# Substitutions in a minibinder against lipoprotein LpqN

The starting design is a 93-residue, three-helix minibinder that lays its first helix across strands and loops of LpqN, a lipoprotein from Actinomycetes. Every structure and outcome here reflects a computed view of the interface, and none was measured in a lab.

Target: MSLRTLPAVLLLPLLALTACGGGDDAPVTAGDETPGMTTSAEVTEGNDAGAGDDGECADVDGPTIAVEARDGEPQVEIPLPEDWERSRQLDSEMIRLMVGNPSIATGQFVPNVVVTAEPSGADADAAFEAQLAGIRQGFGVEDIDTTEGTVCGHPSMIAEYTAPQMGAAPERPATVQMIVVPGDTGSTTYTMTAQSPEPVDPSFEEDVTTIFEGVQIED

Starting design: NSPALRALARLIIILIIYLYFYYGDDPEAILEAAQDAFLYFLRYINNRKLYEDYDDEDDDEDDDDDDVEELLYAILSALLEIFEEKKNKKRDN

Computed backbone of the complex, before any changes:
């Protein structure tokens, strides 16, 4: 990365506190102790969210766009509905794809979907619980509506909540789809976050549904 | 610990992206707002840690100081990448 040239920007000489990097593997296995989650495992075997048959991705009639992949990750694509455009300005290690629809902008705000990716363990329930715990702890949110499903045969969850006002960002609805996908170097959790200020344009809601249901994953 | 901090990193990144679309092409406004949101999250986490650690002061093994620092570094690196990309784009244009 360009930051390796160190000298020009003295704003953040954050030392690479190489606490031995990834070698420290302090994997906390406390996921088994989550109380109150024992009943959610059998609820909805609904494959309605996008998988037509066991292991198949939903059919997509329009164009798709690739999520940036790193070594050993699967190939993932999402639908790109009409009038949606990709922005590359914020691409980074975690931000693999940003798309938005300028035709329904509110002021300067372009409603958007952001795809991030994180390494995760193969246990999808533990990965989902980790993400939900982060939303609860980071935003102080207690009410999160979750819907379990599958995408291309892979376990998925949609979480809906109200993100609080934080600085200039107002209180706003948030919808997140999480999908755990195995790869050559381990599993990856893909997280797709739909963002829009209120009031939410109905076409945005329709397009987000198209995007979330039409994810394509090839092993 | 570590899962909560990874989720915090993601939430801050998502907030920064929200602010990026909120402020348009004003990278200094984005950076200031992101710094304020970042400091708010740090204070929020530290306040929760203080209350929890006060009851379990001997539980240093829940100290993910290294994990916390790695996640904070990832958040700061994401902020810097966003800011540098905006600066480079302005310079190239």
């Amino acid at each position: 990365m360009s930051l390796r040239t160190l000298p020009a920007v003295l704003l953040l000489p954050l030392l690479a506190l190489t606490a031995c990097g990834g070698g420290d593997d302090a994997p906390v296995t406390a996921g088994d102790e989550t109380p109150g989650m024992t009943t959610s495992a059998e609820v909805t075997e609904g494959n309605d969210a996008g998988a037509g048959d066991d292991g198949e991705c939903a059919d997509v009639d329009g164009p798709t766009i690739a999520v940036e992949a790193r070594d050993g990750e699967p190939q993932v694509e999402i639908p790109l509905p009409e009038d949606w455009e990709r922005s590359r300005q914020l691409d980074s290690e975690m931000i693999r794809l940003m798309v938005g629809n300028p035709s329904i902008a509110t002021g300067q705000f372009v409603p958007n979907v952001v795809v991030t990716a994180e390494p995760s363990g193969a246990d999808a329930d533990a990965a989902f619980e980790a993400q939900l715990a982060g939303i609860r702890q980071g935003f102080g949110v207690e009410d999160i509506d979750t819907t379990e499903g599958t995408v291309c045969g892979h376990p998925s969850m949609i979480a809906e909540y109200t993100a609080p006002q934080m600085g200039a960002a107002p209180e706003r609805p948030a919808t997140v789809q999480m999908i755990v996908v195995p790869g050559d170097t381990g599993s990856t959790t893909y997280t797709m976050t739909a963002q829009s200020p209120e009031p939410v344009d109905p076409s945005f809601e329709e397009d987000v549904t198209t995007i979330f249901e039409g994810v394509q994953i090839e092993d | 610990n570590s899962p909560a901090l990874r989720a915090l990193a993601r939430l801050i990144i998502i907030l920064i992206i929200y602010l990026y679309f909120y402020y348009g092409d004003d990278p200094e406004a984005i950076l200031e707002a992101a710094q304020d949101a970042f400091l708010y999250f740090l204070r929020y986490i530290n306040n929760r840690k203080l209350y929890e650690d006060y009851d379990d002061e001997d539980d240093d093994e829940d100290d993910d100081d290294d994990d916390v620092e790695e996640l904070l570094y990832a958040i700061l690196s994401a902020l810097l990448e966003i800011f540098e990309e905006k600066k480079n784009k302005k310079r190239d244009n």

On binder helix 1, Arg10 forms a salt bridge with target Glu118, Leu11 meets target Ile135 and Phe139, and Ile14 and Ile17 lie over target Val114. Farther along, binder Tyr18, Phe21 and Tyr22 gather around target Phe109. Helix 2 reaches target Gln137 to Phe139 and Met166, while helix 3 touches target Leu90.

All substitutions are in the binder. Each variant is made from and compared with the working design, meaning the best one so far.

## Ile14 to Val

With Ile14 to Val, computed binding goes down. The isoleucine rests against target strand residues Val114, Thr193 and Gln195. Valine is only one carbon smaller, yet the variant cannot be placed reliably, so there are no new contacts to explain the loss.

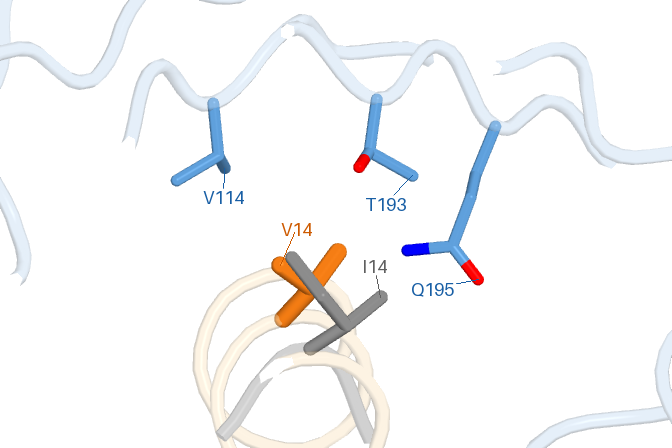
Ile14 to Val, with the old side chain in gray, the new one in orange, and target Val114, Thr193 and Gln195 in blue. These views use one predicted model apiece and draw its polar contacts as dashes; the discussion ignores those that don't recur across predictions.

## Arg48 to Tyr

Arg48 to Tyr, in helix 2, comes out behind in the prediction. The arginine only grazes target Gln137, and with tyrosine the binder's placement becomes uncertain. So marginal a contact does little to explain this.

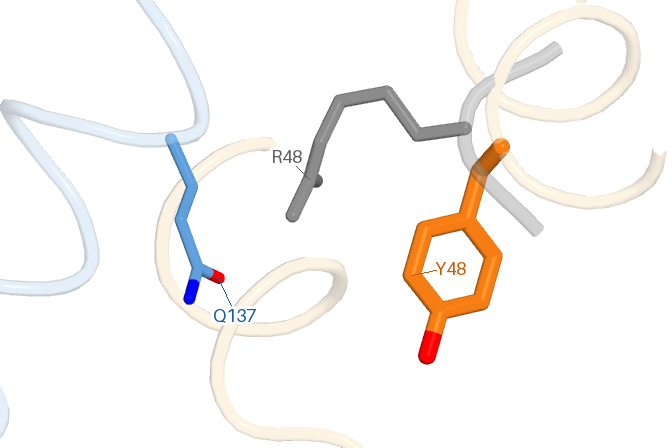
Arg48 to Tyr beside target Gln137, with the variant laid onto the earlier pose.

## Lys89 to Arg

The predicted effect of Lys89 to Arg, in helix 3, is negative. The lysine just brushes target Gln89, and arginine keeps its charge. The variant nevertheless has no dependable pose, for reasons that are unclear.

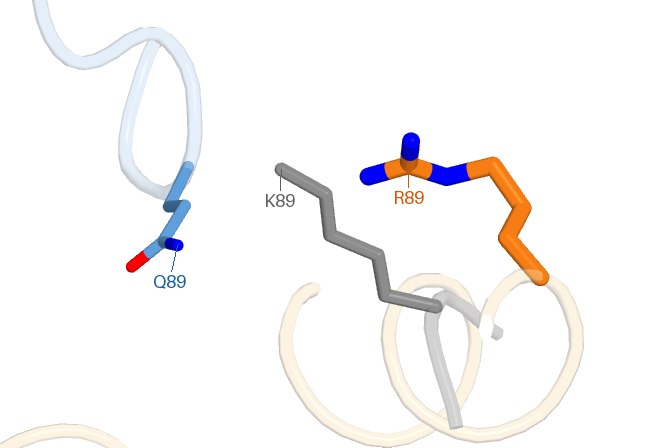
Binder Lys89 to Arg beside target Gln89.

## Phe21 to Tyr and Leu76 to Phe

Combining Phe21 to Tyr with Leu76 to Phe leaves computed binding about the same. Tyrosine keeps the ring's contacts with target Met98, Phe109, Val110 and Asn112, which suggests there is room for a hydroxyl. In a shifted pose, binder Phe76 on helix 3 reaches target Leu10 and binder Tyr22 meets target Ala168, with no net benefit. Neither substitution is kept.

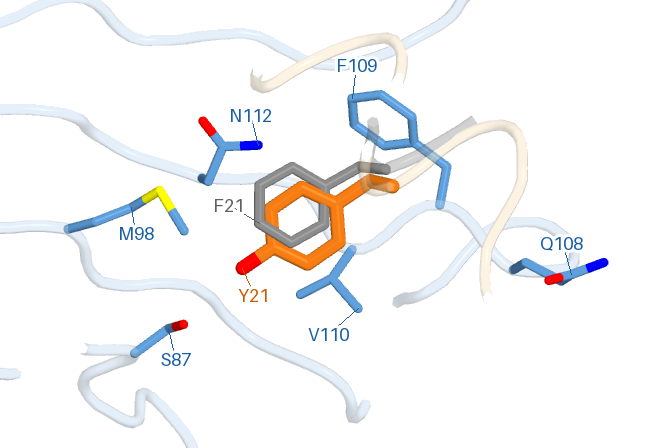
Phe21 to Tyr among target Met98, Phe109, Val110 and Asn112.

## Leu11 to Ile and Tyr23 to Arg

Together, Leu11 to Ile and Tyr23 to Arg are predicted to diminish binding. The leucine sits against target Ile135 and Phe139 and the tyrosine against target Ala168, whereas the variant has no reliable placement. Altered branching or a charge beside a nonpolar surface could be responsible.

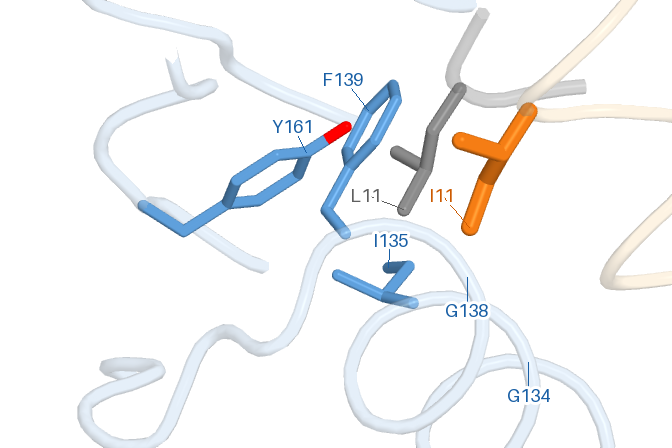
Leu11 to Ile near target Ile135, Phe139 and Tyr161.

## Ile75 to Glu

Ile75 to Glu, in helix 3, is predicted to boost binding greatly. Isoleucine has no steady target contact here. Glutamate hydrogen-bonds to target Ser92 and the backbone of Glu93 and Met94, and also lies against Met94. A carboxylate is a good acceptor for hydroxyl and backbone NH groups, so it plausibly anchors helix 3 to this loop.

The pose shifts, bringing binder Leu8, Leu71 and Leu79 against target Phe139, Met94 and Leu90, respectively. This variant becomes the working design.

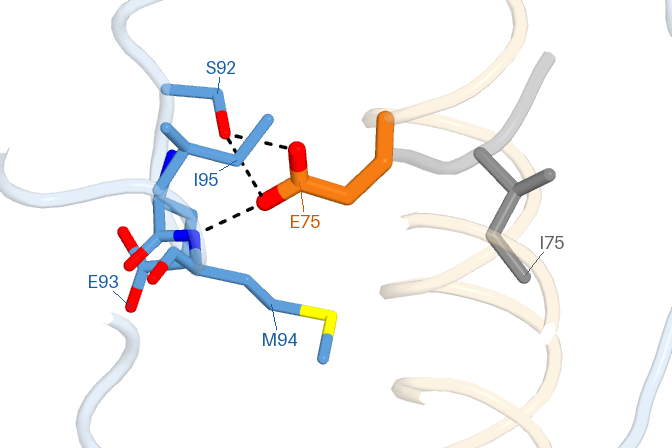
Ile75 to Glu beside target Ser92, Glu93, Met94 and Ile95, with the old binder laid onto the new pose.

## Leu42 to Lys and Tyr73 to Ile

Computed binding goes down with Leu42 to Lys in helix 2 and Tyr73 to Ile in helix 3. Neither original residue touches the target steadily, nor does the new lysine. Binder Ile73 reaches target Leu10, but the pose moves and binder Ile14 loses target Gln195, possibly a poor trade of a central contact for a peripheral one.

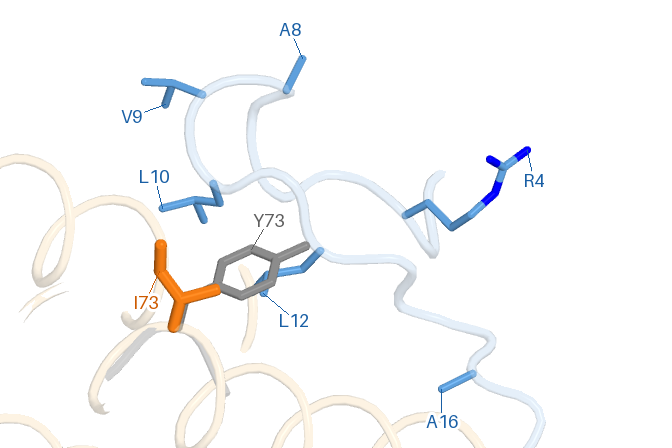
Tyr73 to Ile near target Val9, Leu10 and Leu12.

## Leu8 to Val and Lys86 to Leu

The variant with Leu8 to Val and Lys86 to Leu comes out ahead in the prediction. On helix 1, position 8 moves from target Gly138 and Phe139 to Gly134 and Gly138, where a short side chain may suit the flat surface that glycines leave. On helix 3, leucine rests against target Gln89, whereas lysine had no steady partner.

In the shifted pose, binder Ile13 and Phe83 gain contact with target Met94 and Leu90, respectively, while binder Tyr20, Tyr44 and Leu71 lose contacts. Both substitutions are carried forward, though neither can be credited alone.

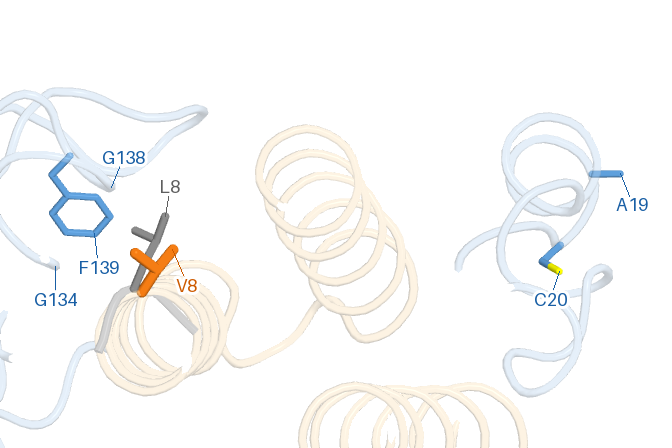
Leu8 to Val near target Gly134, Gly138 and Phe139.

## Tyr44 to Phe and Tyr51 to Arg

Tyr44 to Phe plus Tyr51 to Arg, both in helix 2, comes out about level in the prediction. Position 44 gives up a hydrogen bond to target Gln137 and instead leans on Gln137 and Gly138, while position 51 has no steady contact either way. The hydrogen bond appears dispensable, and the working design is unchanged.

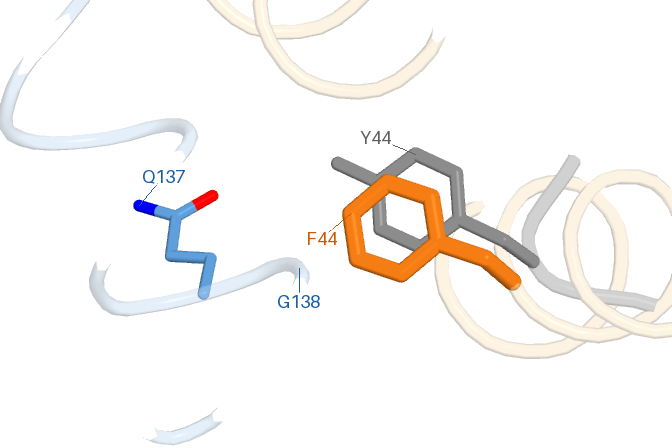
Tyr44 to Phe beside target Gln137 and Gly138.

## Phe21 to Glu and Glu32 to Lys

For Phe21 to Glu with Glu32 to Lys, the predicted effect is negative. The new glutamate still touches target Met98 and Phe109 and hydrogen-bonds to the Val110 backbone, but the ring's packing against target Val110 and Asn112 is gone. Position 32, in helix 2, remains without a steady partner. A charge in a largely nonpolar site is the likelier cost, although it is not tested alone.

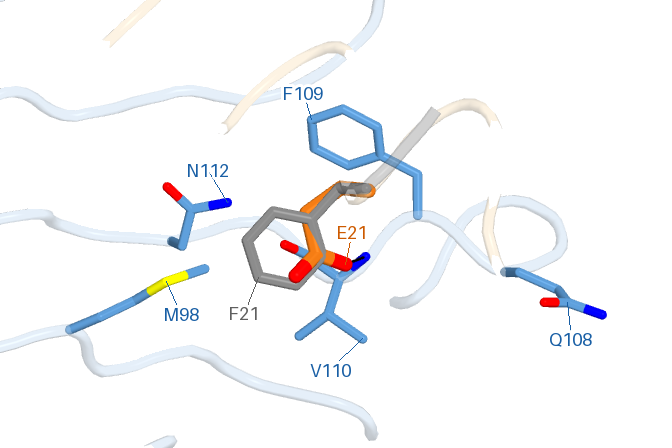
Phe21 to Glu among target Met98, Phe109, Val110 and Asn112.

## Tyr22 to Glu and Tyr44 to Phe

Pairing Tyr22 to Glu with Tyr44 to Phe sends computed binding sharply down. Position 22 leaves target Ala168 and makes a backbone hydrogen bond to target Gln108, and position 44 again loses its hydrogen bond to target Gln137. Contacts also rearrange along helix 1. Since Phe44 was tolerated in an earlier pairing, suspicion falls on Glu22.

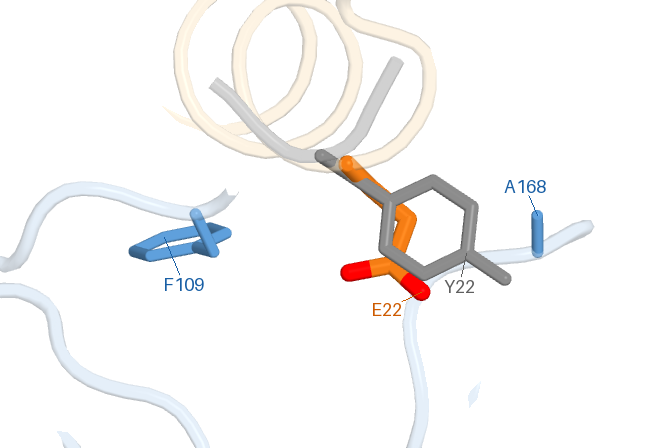
Tyr22 to Glu near target Phe109 and Ala168.

## Tyr22 to Phe and Leu39 to Val

Tyr22 to Phe with Leu39 to Val comes out far behind in the prediction. The ring still meets target Ala168, and position 39, in helix 2, has no steady target contact before or after. Target Gln89 gains a hydrogen bond from binder Tyr20 and loses binder Leu86. These modest changes do not explain so large a drop, which might involve the missing hydroxyl or packing within the binder.

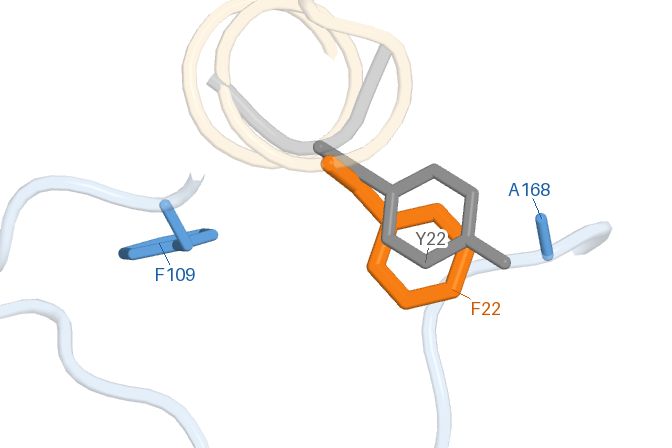
Tyr22 to Phe near target Phe109 and Ala168.

## Ala4 to Val and Ile14 to Ala

With Ala4 to Val and Ile14 to Ala, both in helix 1, computed binding goes up. Alanine at position 4 only skims the target helix, whereas valine settles against its Ala130 and Ala133. Position 14 gives up its packing against the strands and makes a backbone hydrogen bond to target Gln195. As the pose shifts, binder Arg6 and Arg10 engage target Glu118, the latter gaining a salt bridge.

Valine at position 14 fared worse earlier, so smaller is not simply better there. The pair may instead let the helix reseat as a whole. Both substitutions join the working design.

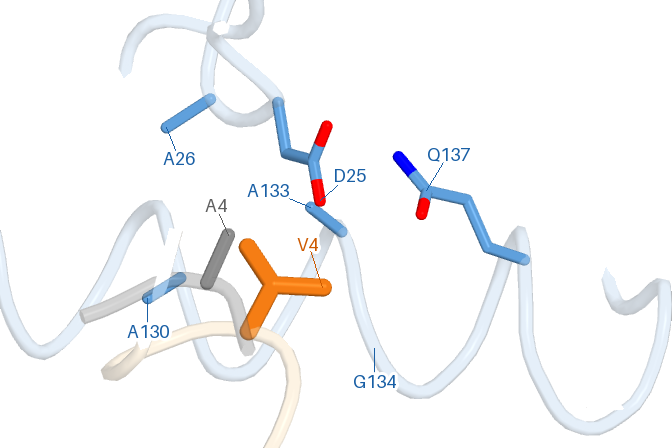
Ala4 to Val near target Ala130, Ala133, Gly134 and Gln137.

## Leu11 to Val and Glu75 to Tyr

Leu11 to Val with Glu75 to Tyr has a strongly negative predicted effect, and the binder can no longer be placed with confidence. The pair shortens the side chain facing target Ile135 and Phe139 and removes the carboxylate that holds target Ser92 to Met94. Either change could account for the result.

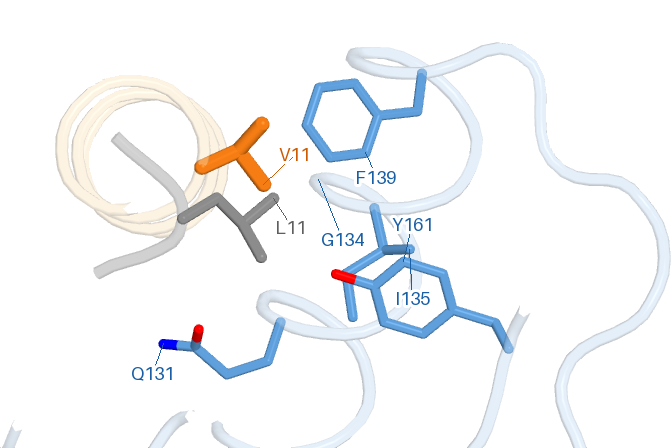
Leu11 to Val near target Ile135, Phe139 and Tyr161.

## Phe21 to Glu and Tyr44 to Phe

Phe21 to Glu and Tyr44 to Phe together are predicted to diminish binding greatly. Glutamate retains target Met98 and Phe109 but loses Val110 and Asn112, while phenylalanine stays against target Gln137 and Gly138 without the hydrogen bond. Binder Arg6 also loses its salt bridge to target Glu118. Both Glu21 variants fall behind, which suggests this site prefers a ring.

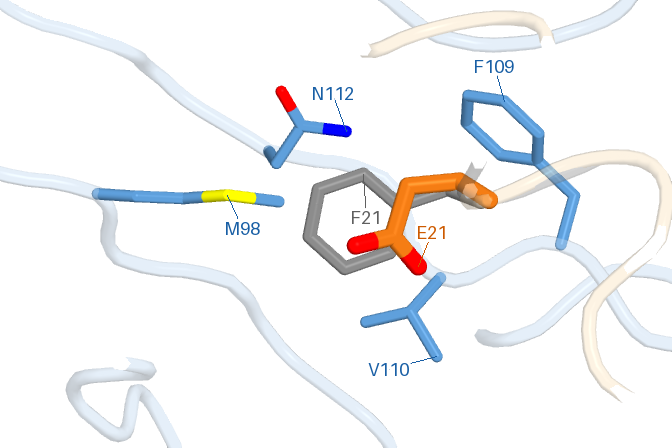
Phe21 to Glu among target Met98, Phe109, Val110 and Asn112, with the old binder laid onto the new pose.

## Tyr22 to Glu

On its own, Tyr22 to Glu takes computed binding far down. Contact with target Ala168 again gives way to a backbone hydrogen bond with target Gln108. This substitution is therefore enough for a large loss, perhaps because glutamate is costly to desolvate and covers the nonpolar loop surface poorly.

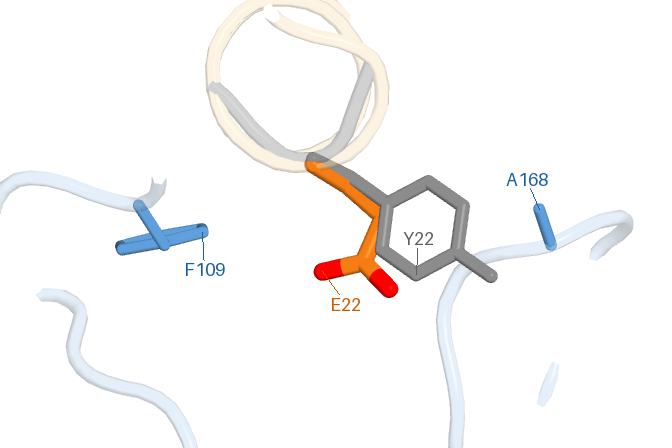
Tyr22 to Glu beside target Phe109 and Ala168.

## Arg10 to Leu and Leu15 to Pro

The variant carrying Arg10 to Leu and Leu15 to Pro comes out far behind in the prediction. Leucine at position 10 touches target Gln131, Ile135, Val176 and Thr191, but cannot reproduce arginine's salt bridge to target Glu118 or its hydrogen bonds to Gln131 and Thr191. Proline keeps target Met166 and adds Phe139, yet it lacks a backbone NH and may distort helix 1. Binder Val4 also loses target Ala130 and Ala133. Either substitution could be to blame.

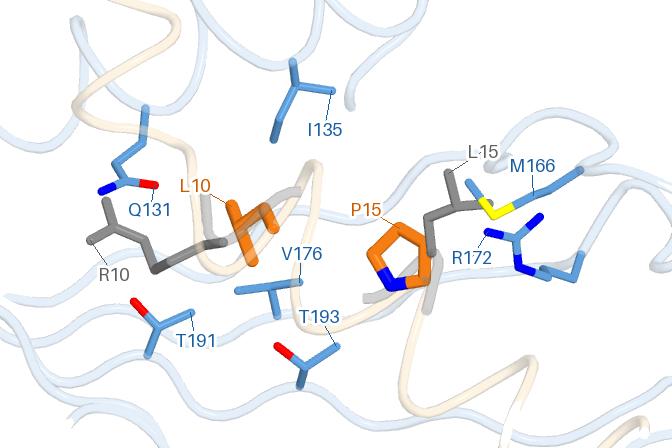
Arg10 to Leu and Leu15 to Pro near target Gln131, Ile135, Met166, Val176 and Thr191, with the old binder laid onto the new pose.

## The final design

The best design carries Ala4 to Val, Leu8 to Val, Ile14 to Ala, Ile75 to Glu and Lys86 to Leu. It comes out far ahead of the start in the prediction, with a confidently modelled interface.

Final design: NSPVLRAVARLIIALIIYLYFYYGDDPEAILEAAQDAFLYFLRYINNRKLYEDYDDEDDDEDDDDDDVEELLYAELSALLEIFEELKNKKRDN

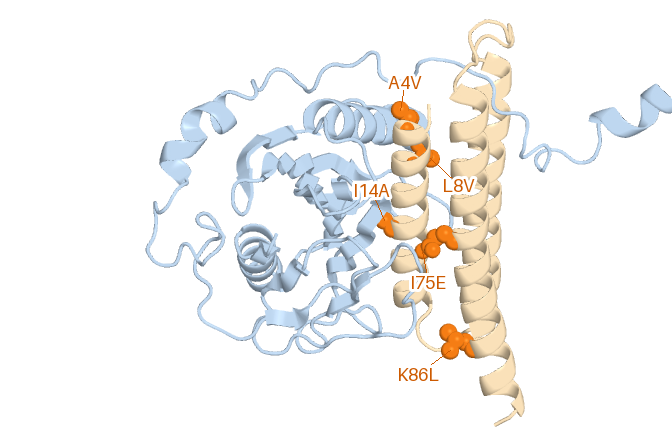
The final complex, with the target in pale blue, the binder in pale orange and the side chains that differ from the start as orange spheres.

## What LpqN wants from a binder

The predictions favor a largely nonpolar helix 1 supported by well-placed polar anchors. The clearest single gain is binder Glu75, which hydrogen-bonds to the target's Ser92 to Met94 loop. Binder Arg6 and Arg10 pair with target Glu118, and binder Leu11 covers target Ile135 and Phe139. At the far end of helix 1, the predictions favor an aromatic ring at position 21 and tyrosine at 22. Valine at 8 with leucine at 86, and valine at 4 with alanine at 14, are supported only as pairs.

The predictions argue against glutamate at 22 and probably at 21. Replacing binder Arg10, Leu11 or Glu75, or putting proline in helix 1, also looks unfavorable, though that evidence comes from paired substitutions. New contacts are not enough in themselves: the variants that reach target Leu10, outside the main site, bring no predicted gain.